The target is a carrier domain-containing protein from Myxococcota.

Target sequence: MDRTKLLVFFHAEASEIAERDLGHATEDTLIADLGLDSLSVLELVGSLERELALELPTEALDGVETIGQLFDVIEARAPHARAS

Starting nanobody, numbered sequentially along the chain: QVQLVESGGGLVQAGGSLRLSCAASGLTYSPFAMGWFRQAPGKEREFVAAIALFGVTEYADSVKGRFTISRDNSKNTQYLQMNSLKPEDTAVYYCAADVTRTGRSPGEYDYWGQGTQVTVSS

The predicted pose of the binder on its target:
């Protein structure tokens, strides 16, 4: 996974769902500070699942607060995470 | 057998504070959202606050700036800090958890506690 490409995709999807430019976001940005409501957050997770062809069940996302933490979970669950 | 158990209710003077707790047991996975609802006599149950995935919070307009919801994921416990309490906050407060829905509305919560009484005297 290319985290730079993940950030670009995440920002674009979050901005589209929020219907506004969310400004500069980094891996340290709190997802809760993006101004999305709970339904929009579910929509964003669904978009990530579809784009990345992986599952992000709620239990895997427990304790995730920042964009970087979300990307850590994504990397752990990616089909190519196993190097062999 | 999921159970939600509220605590921390009671009688308090106007302007005072209370902290409600809701402990969840029997959950095999973390809920999508946990929330608080309240019902005063003769009124419909109304949304108070919720905390969802990534720590996203939502509040009813009537409590914004006075109430704060939080969650301790390690204990499957959520808290409602209620400050600057008013007599109109008097109600039975219910804890709720949404484990199977997308969170479309507060009425789609799957599990409910039995409620805890909060009484705010003038």
């Amino acid at each position: 996974m290319d985290r730079t490409k993940l950030l670009v995709f995440f920002h674009a999807e979050a901005s589209e769902i929020a219907e506004r430019d969310l400004g500069h976001a980094t891996e340290d940005t709190l997802i809760a500070d993006l101004g999305l409501d709970s339904l929009s957050v579910l929509e964003l997770v669904g978009s990530l699942e579809r784009e990345l062809a992986l599952e992000l069940p709620t239990e895997a996302l427990d304790g995730v607060e920042t964009i970087g933490q979300l990307f850590d979970v994504i990397e752990a669950r990616a089909p190519h995470a196993r190097a062999s | 057998q999921v159970q939600l158990v509220e605590s921390g209710g009671g009688l308090v003077q106007a302007g005072g504070s209370l902290r409600l707790s809701c402990a969840a047991s029997g959950l095999t996975y973390s809920p999508f959202a946990m929330g608080w609802f309240r019902q005063a006599p003769g009124k419909e149950r109304e949304f108070v606050a919720a905390i969802a995935l990534f720590g996203v919070t939502e509040y009813a307009d009537s409590v914004k700036g006075r109430f704060t919801i939080s969650r301790d994921n390690s204990k499957n416990t959520q808290y409602l800090q209620m400050n600057s309490l008013k007599p109109e906050d008097t109600a039975v407060y219910y804890c709720a958890a949404d484990v199977t829905r997308t969170g479309r509305s507060p009425g789609e919560y799957d599990y409910w506690g039995q409620g805890t009484q909060v009484t705010v005297s003038s």

Nothing here is measured: all structures and effects on binding are computed predictions.

## Step 1: S30P

The S30P variant and its parent, the starting design, are predicted to bind about equally. In CDR1, serine's hydrogen bond to target D62 gives way to a proline that lies against target T58 and E59, its backbone hydrogen-bonded to T58. Binder R101 also gains a salt bridge to target E49. These exchanges apparently balance, and the parent stays.

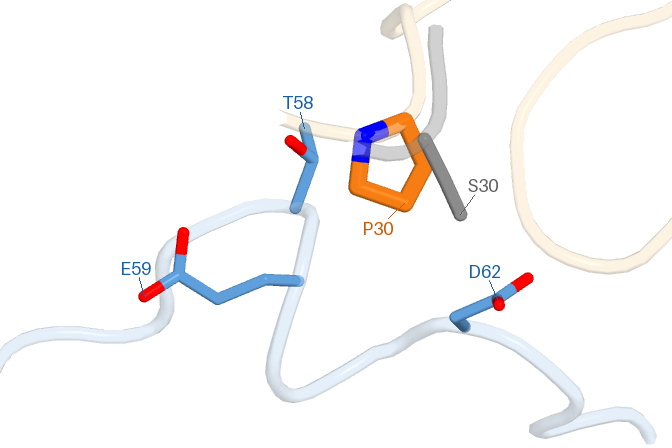
S30P beside target T58, E59 and D62, with the old side chain gray, the new one orange and target residues blue. In every panel, a dashed line is a polar contact in that particular model; only those that persist from model to model count as bonds in the text.

## Step 2: Y29H + F32Y + L53F

According to the prediction, this variant binds far worse than the parent. Originally, Y29 and F32 in CDR1 touch target E59 and L42, and L53 in CDR2 touches target L61. The variant has no reliable placement, so contacts cannot show which replacement is responsible.

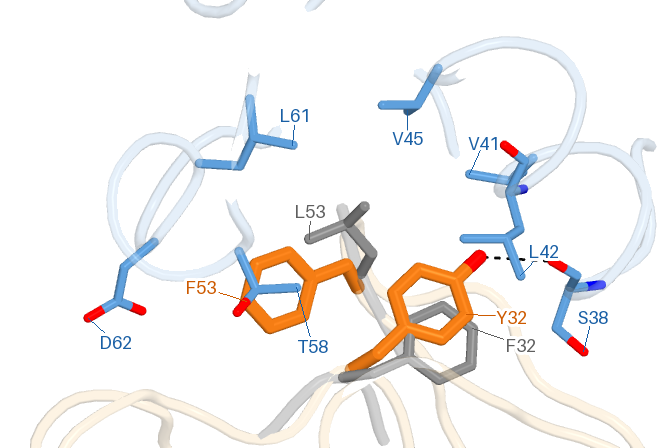
F32Y and L53F with target S38, V41, L42, V45, T58, L61 and D62.

## Step 3: Y29S + A52G + T100S

This variant is expected to bind much like the parent, which is retained. Position 29 loses target E59, position 52 in CDR2 loses a faint touch on target S38, and position 100 in CDR3 has no lasting contact either way. The lost contacts seem to contribute little.

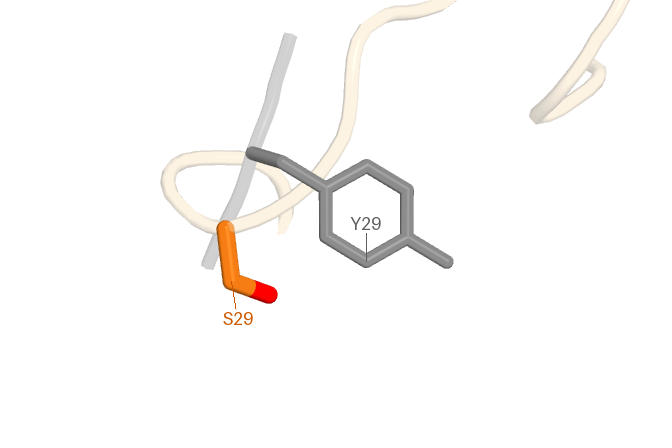
Y29S, with the old binder laid onto the new pose and no target residue close enough to draw.

## Step 4: G103V

In terms of predicted binding, G103V improves on the parent and is carried forward. This CDR3 glycine only grazes target S38, whereas valine rests against it. The added side chain probably buries more surface, and may also stiffen the loop.

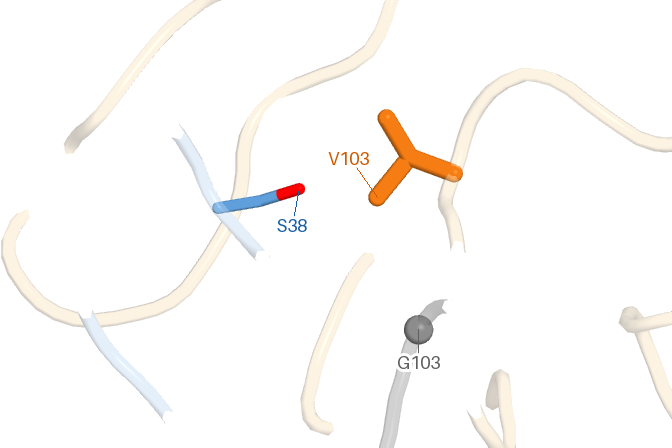
G103V near target S38, with the old binder laid onto the new pose.

## Step 5: F54W

With F54W, the modelled association is far weaker than the parent's. F54 in CDR2 sits among target I31, V41, V45, L61 and V64, a hydrophobic pocket. Tryptophan yields no dependable pose, plausibly because its double ring is too large for that space.

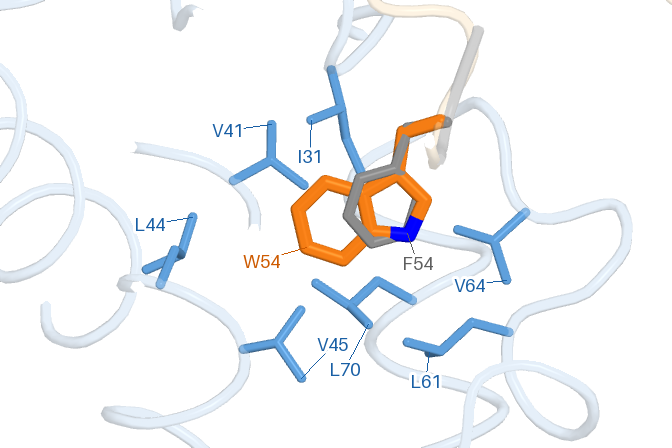
F54W with target I31, V41, L44, V45, L61, V64 and L70.

## Step 6: S30P + F32W + D98L

The computed effect on binding is an improvement, and this variant becomes the parent. Where F32 touches only target L42, W32 also covers V45, T58 and L61. In CDR3, D98 has no stable partner, but L98 reaches target L42. P30 trades serine's hydrogen bond to target D62 for a backbone bond to T58.

Elsewhere, binder R101 pairs with target E49, and binder A52 and P106 meet target S38 and L39, while binder V103 leaves S38 and binder L53 leaves target V41. Fuller coverage of the hydrophobic helix face is a likely explanation. S30P alone is neutral in step 1, but neither other replacement is isolated.

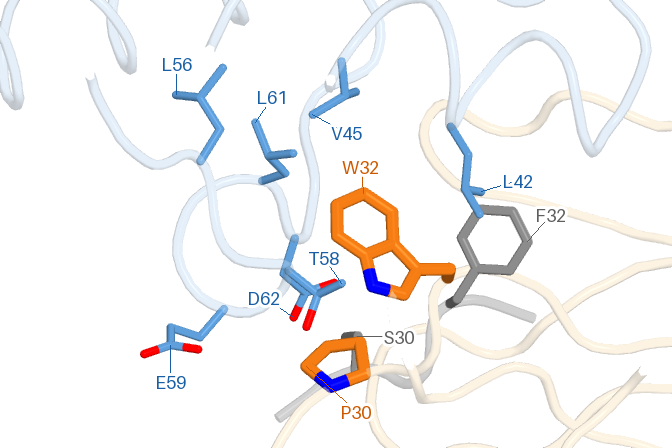
F32W and S30P with target L42, V45, L56, T58, E59, L61 and D62.

## Step 7: Y29S + E58D

This variant is predicted to bind tighter than the parent and takes its place. S29 still touches target E59, which binder P30 now reaches too. In CDR2, D58 keeps glutamate's hydrogen bonds to the backbone and side chain of target S38 and packs closer to that residue, although its charge remains near the acidic target D37. The shorter side chains may seat the loops more snugly; their separate contributions are unknown.

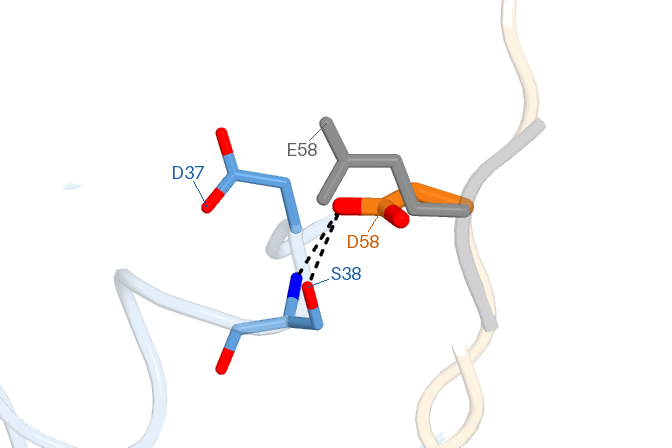
E58D beside target D37 and S38.

## Step 8: T28R + L53Y + V103K

The prediction has this variant binding worse than the parent. Position 28 in CDR1 only brushes target E59, before and after. Y53 keeps leucine's contacts with target T58 and L61 and adds a hydrogen bond to the T58 backbone, while the previously unengaged position 103 forms a salt bridge with target E43. However, binder P30 loses target D62, and binder D58 no longer packs against target S38. New polar bonds may not repay looser packing.

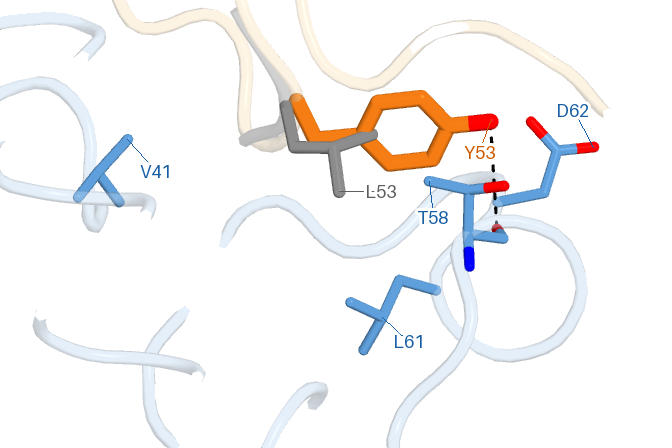
L53Y with target V41, T58, L61 and D62.

## Step 9: F54Y + R101G + S105Y

This variant is a far weaker predicted binder than the parent, with no trustworthy pose. It adds a hydroxyl to the pocket ring, removes the arginine that pairs with target E49, and enlarges a CDR3 serine that skims target L39. Burying a hydroxyl among hydrocarbons could be costly, but the three effects cannot be separated.

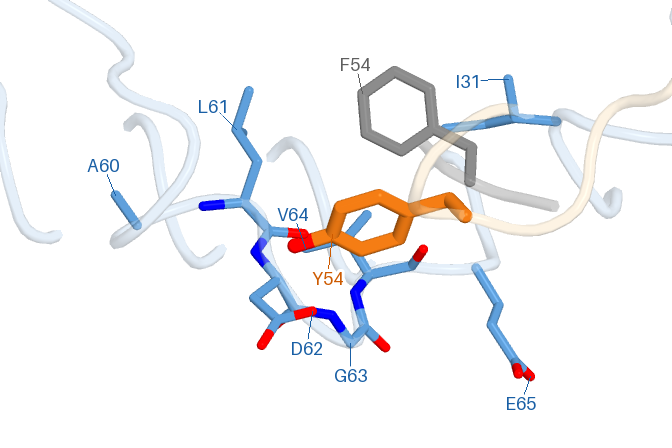
F54Y laid onto the earlier design's pose, with target I31, A60, L61, D62, G63, V64 and E65.

## Step 10: F54V

For modelled binding, F54V is a step backward. Valine keeps target I31 and V64 but loses V41, V45, L61 and L70, and neighboring binder L53 also loses L61. A new hydrogen bond from binder N73 to target D62 does not compensate. Together with step 5, this suggests that the pocket selects for size and shape as well as hydrophobicity.

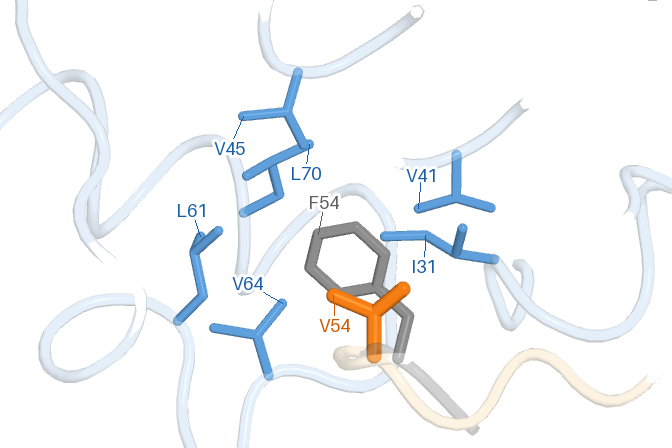
F54V with target I31, V41, V45, L61, V64 and L70.

## Step 11: L53I

With L53I, the computed interaction is about as strong as in the parent, which stays. Isoleucine keeps target L61 and gives up T58, so that second contact appears dispensable.

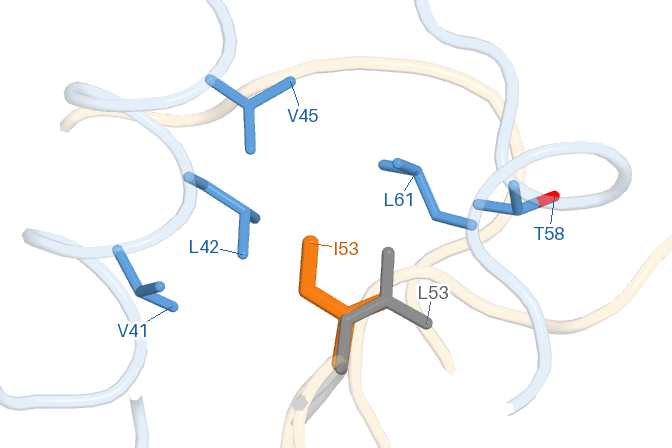
L53I with target V41, L42, V45, T58 and L61.

## Step 12: L53I + R101W

The predicted effect is neutral, leaving the parent in place. Position 53 moves from target T58 and L61 to L42. W101 exchanges the salt bridge with target E49 for contact with L42 and E43, while binder L98 loses L42. The salt bridge therefore looks replaceable, perhaps because the new packing offsets its loss.

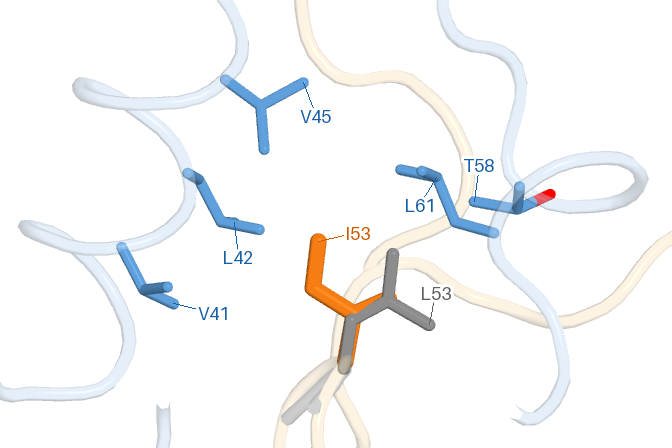
L53I in this double variant, with target V41, L42, V45, T58 and L61.

## Step 13: F54P + R101P

This variant is expected to bind far more weakly than the parent. P54 keeps four pocket contacts but misses target L61 and L70. P101 loses target E49 without finding another partner, and binder L98 loses target L42. An underfilled pocket fits step 10, although either proline could also distort its loop.

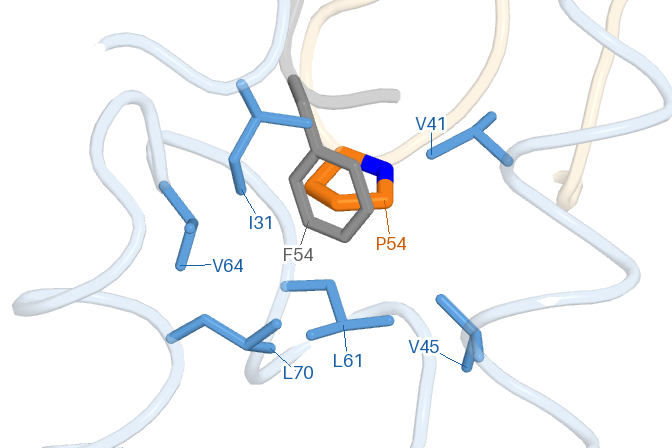
F54P with target I31, V41, V45, L61, V64 and L70.

## Step 14: G55N

By the prediction, G55N binds about as well as the parent and is not kept. This CDR2 glycine hardly meets target A32, whereas asparagine hydrogen-bonds to target E65. Such a bond may gain little over the bonds both groups can make with water.

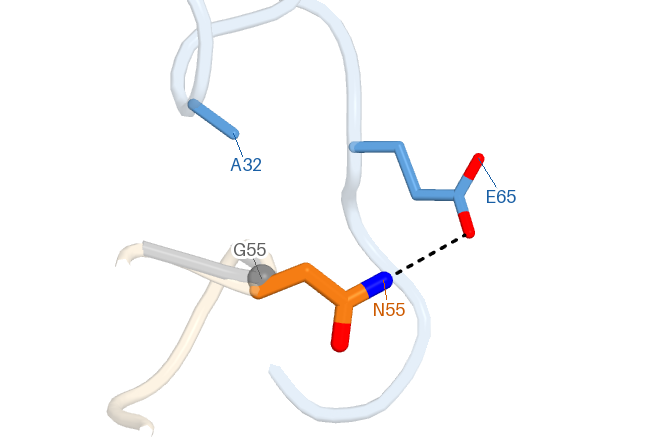
G55N near target A32 and E65.

## Step 15: L98Y + R101F + R104W

This variant is a weaker binder than the parent in the model. Y98 adds target L39 to its L42 contact, F101 trades the salt bridge with target E49 for L42, and W104 loses arginine's slight touch on L39. Binder L53 also loses target T58. Since step 12 tolerates an aromatic at 101, the lost charge pair alone is an unconvincing cause, and the contacts offer no clear alternative.

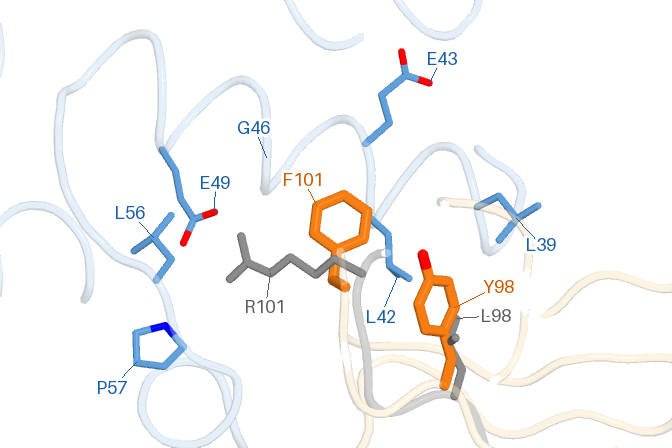
R101F and L98Y with target L39, L42, E43, G46, E49, L56 and P57.

## Step 16: S29A

In predicted binding, S29A is neither a gain nor a loss, so serine stays. Both residues lie against target E59, suggesting that the hydroxyl is unnecessary.

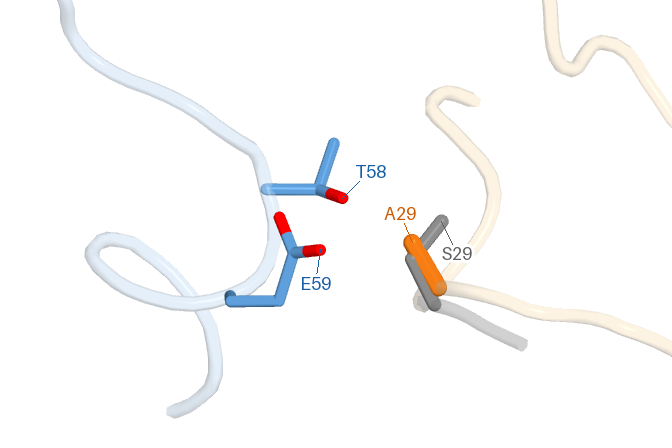
S29A beside target T58 and E59.

## Step 17: P31Q + L53I + Y109D

Here the modelled interaction is far weaker than the parent's. Position 31 in CDR1 still just grazes target T58, I53 keeps target L61 but not T58, and position 109 in CDR3 loses a marginal contact with target S38. These small changes do not explain the drop. Because L53I alone is neutral, suspicion falls on the other two replacements, possibly through altered loop shape.

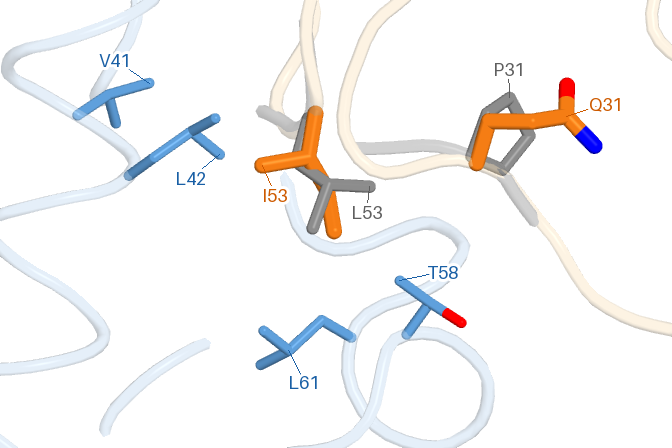
L53I and P31Q with target V41, L42, T58 and L61.

## The resulting design

The best design overall comes from step 7 and carries Y29S + S30P + F32W + E58D + D98L + G103V. Its modelled interface is confident, and it is predicted to bind far better than the start.

Final sequence: QVQLVESGGGLVQAGGSLRLSCAASGLTSPPWAMGWFRQAPGKEREFVAAIALFGVTDYADSVKGRFTISRDNSKNTQYLQMNSLKPEDTAVYYCAALVTRTVRSPGEYDYWGQGTQVTVSS

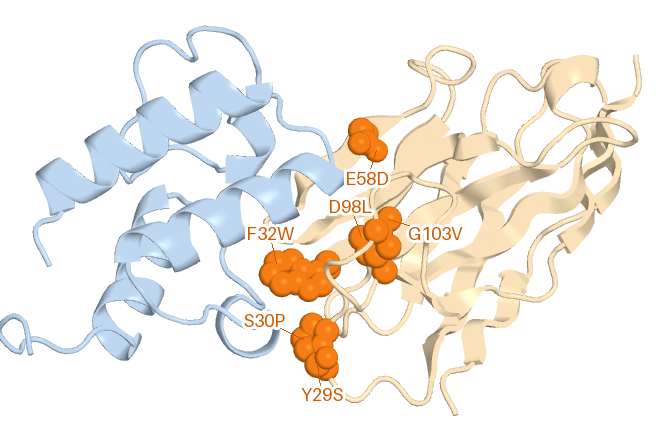
The final complex, with the target pale blue, the binder pale orange and side chains that differ from the start as orange spheres.

## What this target wants

The predictions favor a hydrophobic core centered on binder F54, which fills the pocket of target I31, V41, V45, L61, V64 and L70. Around it, they favor tryptophan at 32 and leucine at 98 over target L42, leucine or isoleucine at 53, and the unchanged A52 and V56 against target V41. Valine at 103 helps when introduced, although its contact later disappears.

At the edges, the favored design has a small residue at 29, proline at 30 against target T58, and aspartate at 58 hydrogen-bonded to target S38. Binder R101 and framework K75 pair with target E49 and D62, though the first pairing appears replaceable.

Above all, the predictions argue against changing F54: every larger, smaller or more polar substitute tried, alone or in combination, fares worse. They also advise caution with P31, Y109 and several added aromatics in CDR3, and give little reason to pursue extra polar bonds at the expense of packing.